Student: What is the starting design, and how does it sit on its target?
The target is a DUF7053 domain-containing protein from Sordariomycetes: MGFLETSFPLSHKHAIPAGVDKATAIAKLHDHIYIIDCGPYVTSRTPQPSPAWDSYDKPKGVTFASEKVDVHEVRNKYENPIMGSDIKSTYYFIDTTEGVFIRVHSPMGTVIESIFTVKEKSDGSLELCHELQGRCNKALAGICKKDADKNYEMLVGIIAQKMVA
The binder is an antibody Fv, numbered sequentially along each chain: VH: QVQLVESGGGLIQPGGSLRLSCAVSGFSSSIVQQTWVRQAPGKGLEWVSVIISSGFINYADSVVGRFTISRDNSKNTLYLQMNSLRAEDTAVYYCASVIFDEVIYESTLYWGQGTLVTVSS VL: DIQMTQSPSTLSASVGDRVTITCRASQSIDDDLAWYQQKPGKAPKLLIYDADTLESGVPSRFSGSGSGTEFTLTISSLQPDDFATYYCQQYYNTLSSTFGQGTKVDIK

In silico complex, binder last:
């Protein structure tokens, strides 16, 4: 963590509809285009060159399903007076055995790292769990955390609900 | 590498105006935060003004209402418009920039060489 | 504004000495404190941030400690390159990040 940077944790969860089994849910999480297109403000996406696996800074505490980093440039148009317009971000996807890891590089030095996991509850139903670690400039921390909390709660719900399609 | 170059300093009479510039080059990522810091001859460092990449701005009490910080993102240049200058504004003015590096995922602080402003009758 | 007070204002030391500089904040600033070194005619150089995190490329003889209102910079064995003026800076208020008045470390 560098000078004037701070970090914040968030978590979200949402029920996965009945009739979606765990293998299907994980397969949806491995469909990176599906995840991007669940974003309610996305206006475009463009594939980008992938970094070499061996040199890439990989997350800890997960089991990888592949040795591949899939990269996309994603544009979002938010209705926020402070931001104003089109926000360009870079999404880095790594598949895990239980879901997916996503790192998002956004303007103003904001980095969001997400782990999505399919978990089976005691009653046999499935739940989409999301753990997030955000990093940004200290002066922006309140805004970044508030916006991330709102946007990712919405995204987790959309991803889970559309798995039935 | 990253370079910050201040310019626009000089000799000015009290009540006059100057515009300082800080051109930033040699970076491949985003400038997150920029600050003007001044140092009167033989004295310590004094924070003057800050601009955050989101557009948030603030000023030290000693300069508020007289100085205006701004940035031209197309030129990667930071400005300080100084109006109603006083003798106590005499100082070397430094720009400092916090730049995020996407390769190491960390911010680094860079300083310019400073530009001298002398306010004298 | 948060006021930062350094002590001593000046100290004299010999090569090899352990040097300690203190910085006191007028209110709690958690760990939001940086230390800078400045030599005549040069811009300040960041040494330590977040009270105790050493900036990349800074020699390990520099260390920082403290939290809340009282902070220290320590040079474990002073070197010729370390004769300079040292400043603390708070950034607990990121929109008003004030400096201490400085401590000059002179050769004895």
């Amino acid at each position: 963590m560098g000078f004037l940077e701070t970090s914040f944790p968030l978590s979200h969860k949402h029920a996965i509809p009945a009739g979606v089994d765990k293998a299907t849910a994980i397969a949806k999480l491995h469909d990176h285009i599906y995840i991007i297109d669940c974003g309610p403000y996305v206006t475009s996406r463009t594939p980008q060159p992938s970094p070499a696996w061996d040199s890439y800074d990989k997350p800890k505490g997960v089991t990888f399903a592949s040795e591949k980093v899939d990269v996309h440039e994603v544009r979002n148009k938010y209705e926020n007076p402070i931001m104003g317009s089109d926000i360009k971000s870079t999404y880095y996807f790594i598949d895990t055995t239980e879901g997916v890891f996503i790192r998002v590089h956004s303007p103003m030095g904001t980095v969001i790292e997400s782990i999505f996991t399919v978990k089976e509850k005691s009653d046999g139903s499935l739940e989409l769990c999301h753990e997030l670690q955000g990093r940004c400039n200290k002066a922006l921390a309140g805004i970044c955390k508030k916006d991330a909390d709102k946007n990712y709660e919405m995204l987790v719900g959309i991803i889970a609900q559309k798995m039935v399609a | 590498q990253v370079q910050l170059v201040e310019s626009g300093g000089g000799l000015i009479q009290p009540g006059g105006s100057l515009r300082l510039s800080c051109a930033v080059s040699g970076f491949s990522s985003s400038i997150v935060q920029q600050t003007w810091v001044r140092q009167a001859p033989g004295k310590g460092l004094e924070w003057v003004s800050v601009i955050i990449s989101s557009g948030f701005i603030n000023y030290a009490d000693s300069v508020v209402g007289r100085f205006t910080i701004s940035r031209d993102n197309s030129k990667n240049t930071l400005y300080l418009q100084m109006n109603s200058l006083r003798a106590e504004d005499t100082a070397v003015y430094y720009c400092a920039s916090v730049i995020f590096d996407e390769v190491i995922y960390e911010s680094t602080l860079y300083w310019g060489q400073g530009t001298l402003v002398t306010v004298s009758s | 504004d948060i006021q930062m007070t350094q002590s001593p204002s000046t100290l004299s030391a010999s090569v090899g000495d352990r040097v300690t500089i203190t910085c006191r904040a007028s209110q709690s600033i958690d760990d939001d404190l940086a230390w800078y070194q400045q030599k005549p005619g040069k811009a300040p150089k960041l040494l330590i941030y977040d009270a105790d995190t050493l900036e990349s490329g800074v020699p390990s003889r520099f260390s920082g400690s403290g939290s809340g209102t009282e902070f220290t910079l320590t040079i474990s064995s002073l070197q010729p390159d370390d004769f300079a003026t040292y400043y603390c800076q708070q950034y607990y208020n990121t929109l008003s990040s004030t400096f201490g008045q400085g401590t000059k470390v002179d050769i004895k």

Tutor: The structures are computed, and each effect on binding comes from a calculation on the modelled interface, not from experiment. The target's N-terminal F3 lies among heavy-chain L109 and light-chain L46, Y49 and Y91. Heavy-chain CDR-H3 reaches the target's strands at E5, H105, V111 and R135, while CDR-H1 meets N137. CDR-H2 covers target helix residues A139, L140 and I143, and light-chain D32 forms a salt bridge with target K138. This design is the current lead.

Student: What does heavy-chain Y105R + light-chain Y91W do?

Tutor: Predicted affinity is essentially unchanged, so the current lead stays. In CDR-H3, arginine keeps tyrosine's contact with target H105 and adds a hydrogen bond to it, but the backbone bond to target R135 goes. In CDR-L3, tryptophan still covers target F3 and L4 but loses K138. Gains and losses may cancel.

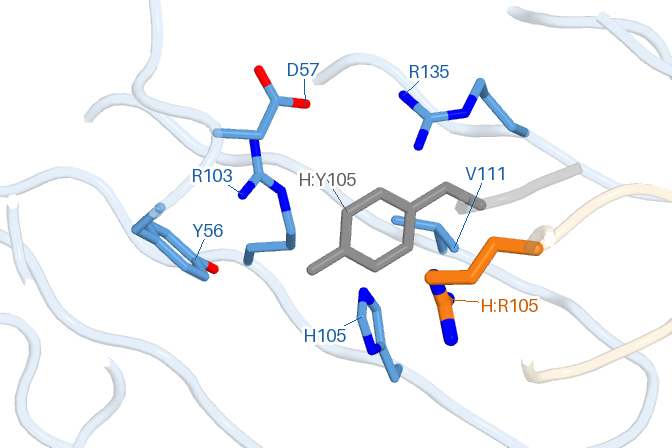
Heavy-chain Y105R near target H105 and R135, with the old side chain gray, the new one orange and target residues blue. Only one of the repeated predictions is pictured each time, with dashes for its possible hydrogen bonds; the text follows the consensus of the predictions, so the two can differ.

Student: And heavy-chain V32P + heavy-chain E106S?

Tutor: Predicted affinity holds level, and neither is kept. In CDR-H1, proline touches target N137 as valine did. In CDR-H3, glutamate lay against target M1 and G2, whereas serine only grazes G2, E5 and R135. Heavy-chain S30 gains a hydrogen bond to the target's M108 backbone, perhaps compensating.

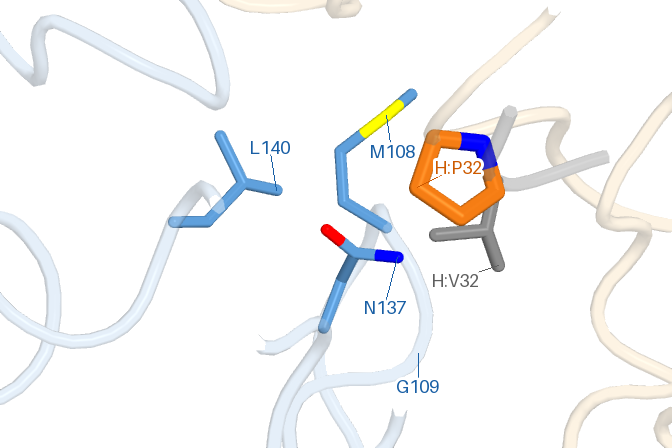
Heavy-chain V32P beside target M108 and N137.

Student: How about heavy-chain E102P + light-chain T94L?

Tutor: Predicted affinity decreases sharply, and the pair is dropped. E102 in CDR-H3 had no stable target contact, while T94 in CDR-L3 rested against target K138 and A139. The mutant cannot be placed reliably, so contacts offer no explanation. Proline might distort its loop or leucine might crowd the helix.

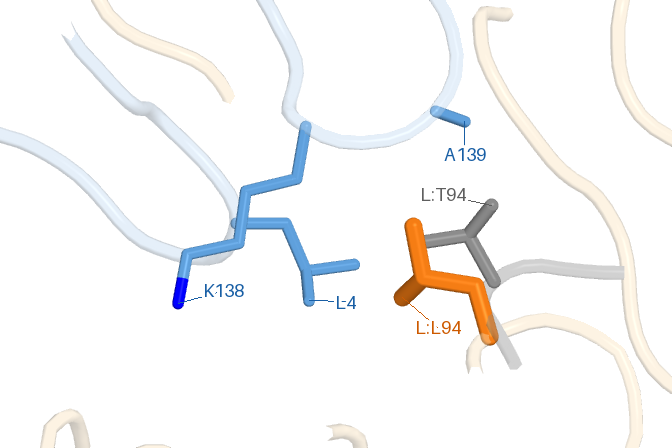
Light-chain T94L with target L4, K138 and A139.

Student: What happens with light-chain D32E + light-chain Y91S?

Tutor: This mutant decreases predicted affinity and is set aside. Glutamate in CDR-L1 preserves the salt bridge to target K138, and light-chain D50 adds another. Serine, however, only brushes target L4 and K138, and loses tyrosine's contact with F3. Losing the ring is the likelier cause, since the mutant with tryptophan there held level, but neither substitution is isolated.

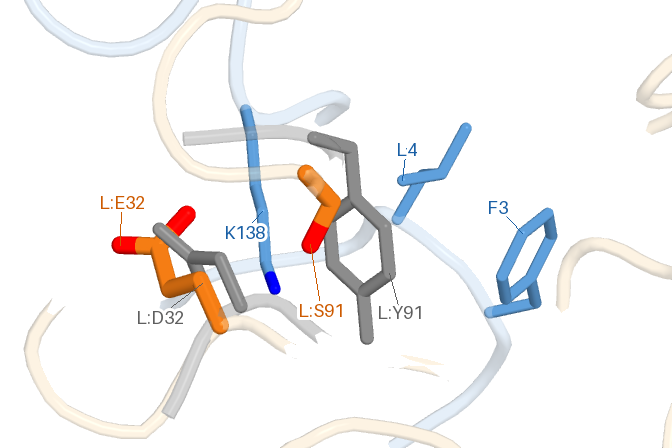
Light-chain D32E + Y91S around target F3, L4 and K138.

Student: What about heavy-chain Q33S?

Tutor: Predicted affinity decreases, so glutamine stays. This CDR-H1 residue hydrogen-bonds to target N137, which serine seems too short to reach. Heavy-chain S107 also loses part of its hold on target E5.

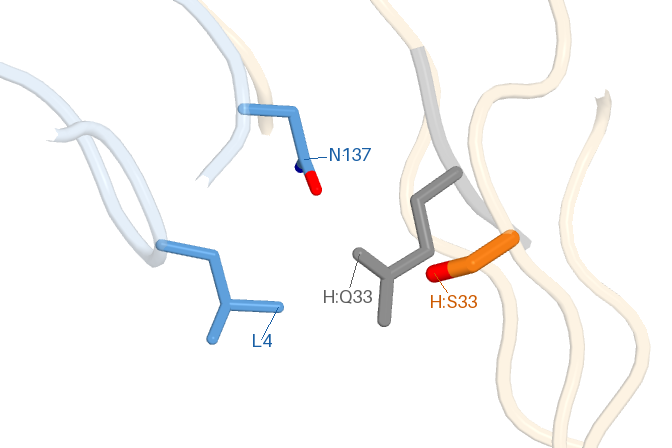
Heavy-chain Q33S near target L4 and N137.

Student: And heavy-chain V32I + heavy-chain G55K?

Tutor: Predicted affinity increases, making this the current lead. The larger isoleucine keeps valine's contact with target N137 and also reaches M108. In CDR-H2, glycine had no lasting contact, but lysine hydrogen-bonds to the target's P81 backbone. Heavy-chain S30 and S53 gain bonds to the target backbone at M108 and I82, respectively, and S53 shifts its packing from M108 to L140. Either substitution could be responsible.

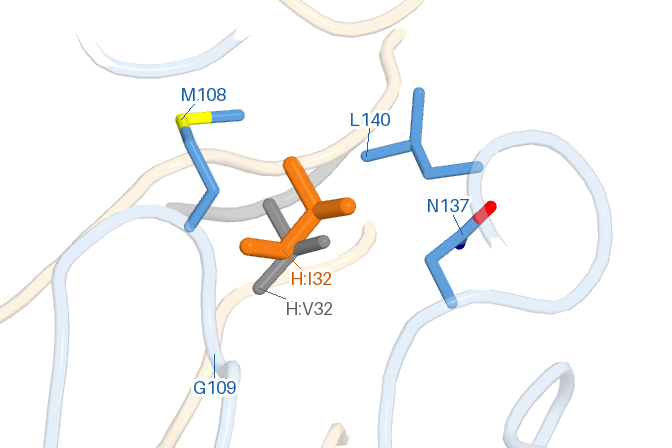
Heavy-chain V32I among target M108, G109, N137 and L140.

Student: What does light-chain Y49W do?

Tutor: It leaves predicted affinity about the same and is not kept. Both rings at this framework position lie against target G2 and F3, but tyrosine's hydrogen bond to the M1 backbone disappears. That suggests aromatic packing matters more here than the bond.

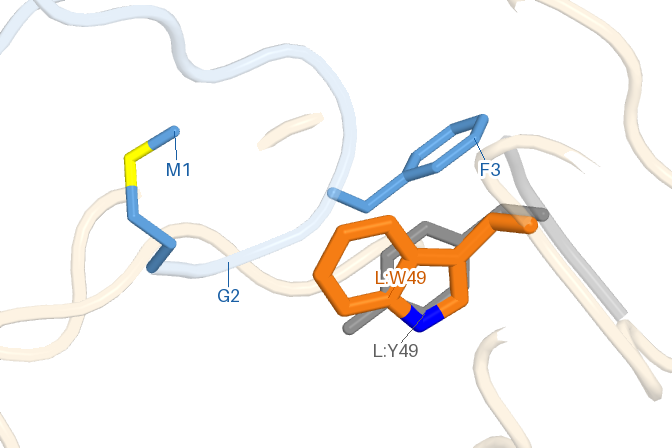
Light-chain Y49W next to target M1, G2 and F3.

Student: How does heavy-chain V98Q fare?

Tutor: There is no clear change in predicted affinity, so the current lead stands. Valine in CDR-H3 only skims target F3 and L4. Glutamine presses against L4 and hydrogen-bonds to N137 and the F3 backbone. The contacts don't explain why this brings no gain, though burying a polar amide can have a cost.

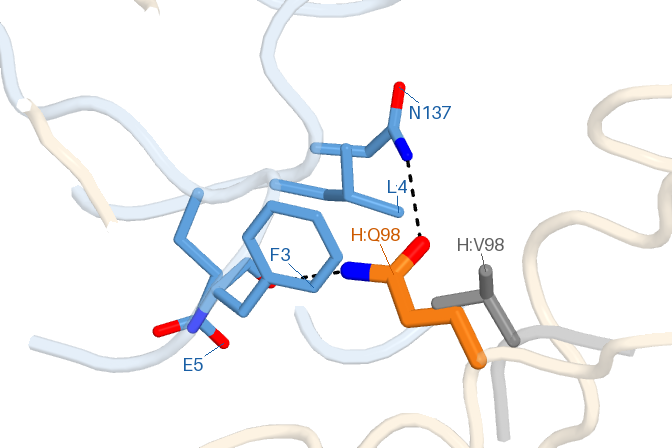
Heavy-chain V98Q facing target F3, L4 and N137.

Student: And heavy-chain I52L?

Tutor: Predicted affinity decreases, and isoleucine remains. It spans target A139 and L140 from CDR-H2, while leucine keeps only L140. Heavy-chain S30 and S53 also lose their bonds to the target backbone, and S53 leaves L140. The side chains are equal in size, so branching probably matters.

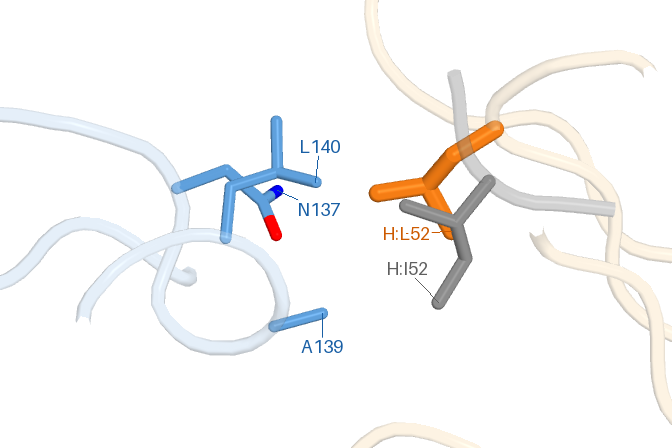
Heavy-chain I52L by target A139 and L140.

Student: What about heavy-chain S30G?

Tutor: Predicted affinity hardly moves, and serine is retained. In CDR-H1 it touches target M108 and hydrogen-bonds to its backbone. Glycine loses both interactions, so they seem to contribute little.

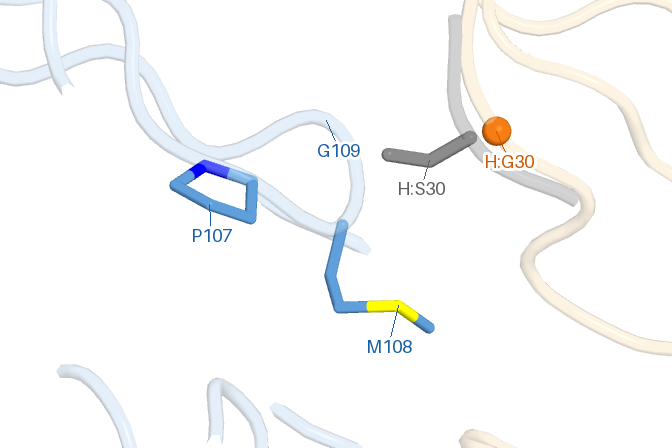
Heavy-chain S30G near target P107, M108 and G109.

Student: And heavy-chain Y105G?

Tutor: Here predicted affinity increases, and the mutant becomes the current lead. Glycine gives up tyrosine's packing against target H105 but keeps the backbone bond to R135. Heavy-chain F100 now contacts target H105, heavy-chain E102 hydrogen-bonds to it, and heavy-chain I32 reaches target G109. Removing the side chain may let CDR-H3 settle closer, which the bulky arginine would not have allowed.

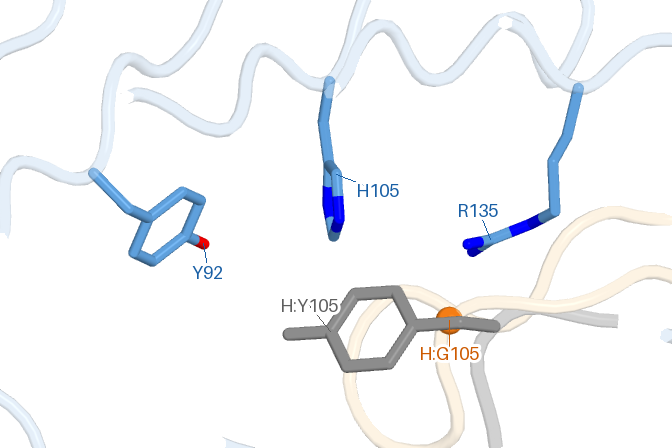
Heavy-chain Y105G with target Y92, H105 and R135.

Student: What does heavy-chain V98Q do in this background?

Tutor: It increases predicted affinity and joins the current lead. Glutamine again replaces valine's glancing contacts with packing against target L4 and a hydrogen bond to N137, though without bonding to F3. Light-chain A34 meets target F3, as it did with this substitution before, and heavy-chain E102 now bonds to target H105 through its own backbone. The backgrounds differ only by heavy-chain Y105G, so a more flexible loop may accommodate glutamine better.

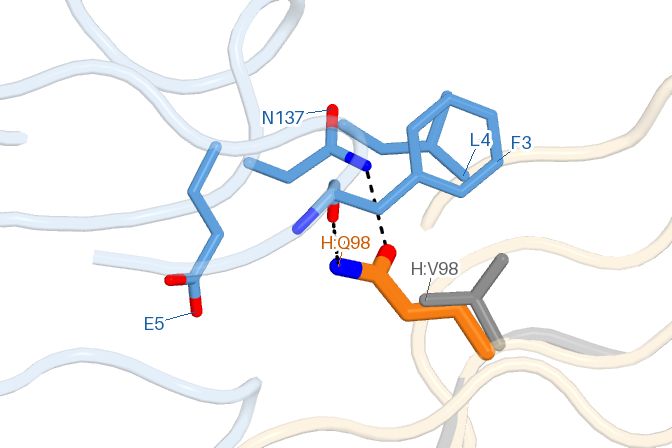
Heavy-chain V98Q alongside target L4, E5 and N137.

Student: How about heavy-chain Q98K?

Tutor: A large decrease in predicted affinity follows, so glutamine stays. Lysine hydrogen-bonds to the target's F3 backbone but loses L4 and N137, and heavy-chain I52 slips off target A139. Since valine also lacks the N137 bond yet is tolerated, enclosing a positive charge is a plausible further cost.

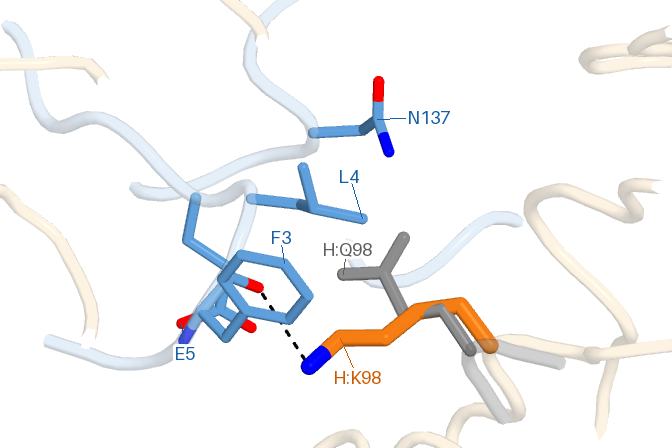
Heavy-chain Q98K among target F3, L4 and N137.

Student: And heavy-chain I52L on the current lead?

Tutor: Predicted affinity decreases again, and the substitution is dropped. Leucine keeps target L140 and picks up N137, but once more loses A139, while heavy-chain S53 loses L140. The repeated pattern suggests that isoleucine's shape fits this helix better.

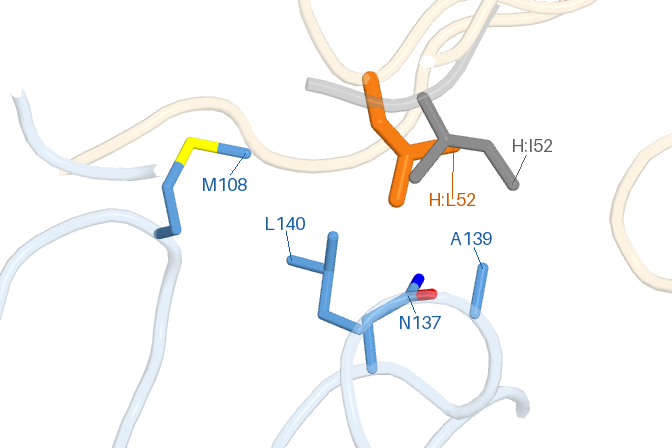
Heavy-chain I52L against target N137, A139 and L140.

Student: Which design is best overall?

Tutor: The one carrying heavy-chain V32I + G55K + V98Q + Y105G, with the light chain unchanged. Its predicted affinity is far above the start's, and its interface is modelled with confidence. Heavy-chain K55 no longer shows its bond to target P81, so its contribution is uncertain.
Its sequence is: VH: QVQLVESGGGLIQPGGSLRLSCAVSGFSSSIIQQTWVRQAPGKGLEWVSVIISSKFINYADSVVGRFTISRDNSKNTLYLQMNSLRAEDTAVYYCASQIFDEVIGESTLYWGQGTLVTVSS VL: DIQMTQSPSTLSASVGDRVTITCRASQSIDDDLAWYQQKPGKAPKLLIYDADTLESGVPSRFSGSGSGTEFTLTISSLQPDDFATYYCQQYYNTLSSTFGQGTKVDIK

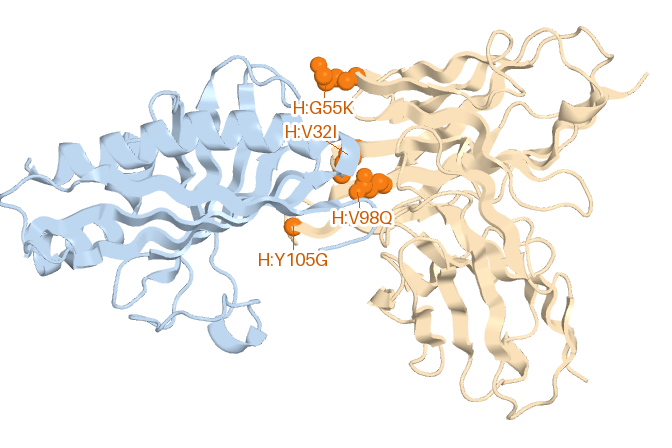
The whole final complex, with the target pale blue, the binder pale orange and side chains that differ from the start as orange spheres.

Student: So what does this target want from a binder?

Tutor: The predictions favor neutral amides at heavy-chain 33 and 98, both hydrogen-bonding to target N137, and isoleucine at heavy-chain 52 against target A139 and L140. They favor glycine at heavy-chain 105, leaving its backbone to bond with target R135. Isoleucine at heavy-chain 32 and lysine at 55 are supported only as a pair. Aromatic rings at light-chain 49 and 91 appear to suit target F3, and an acid at light-chain 32 pairs with target K138 in every well-defined model.

The predictions disfavor serine at heavy-chain 33, leucine at 52 and especially lysine at 98, along with the combinations light-chain D32E + Y91S and heavy-chain E102P + light-chain T94L. Extra hydrogen bonds alone do not guarantee higher predicted affinity, and a side chain's value can depend on the loop around it.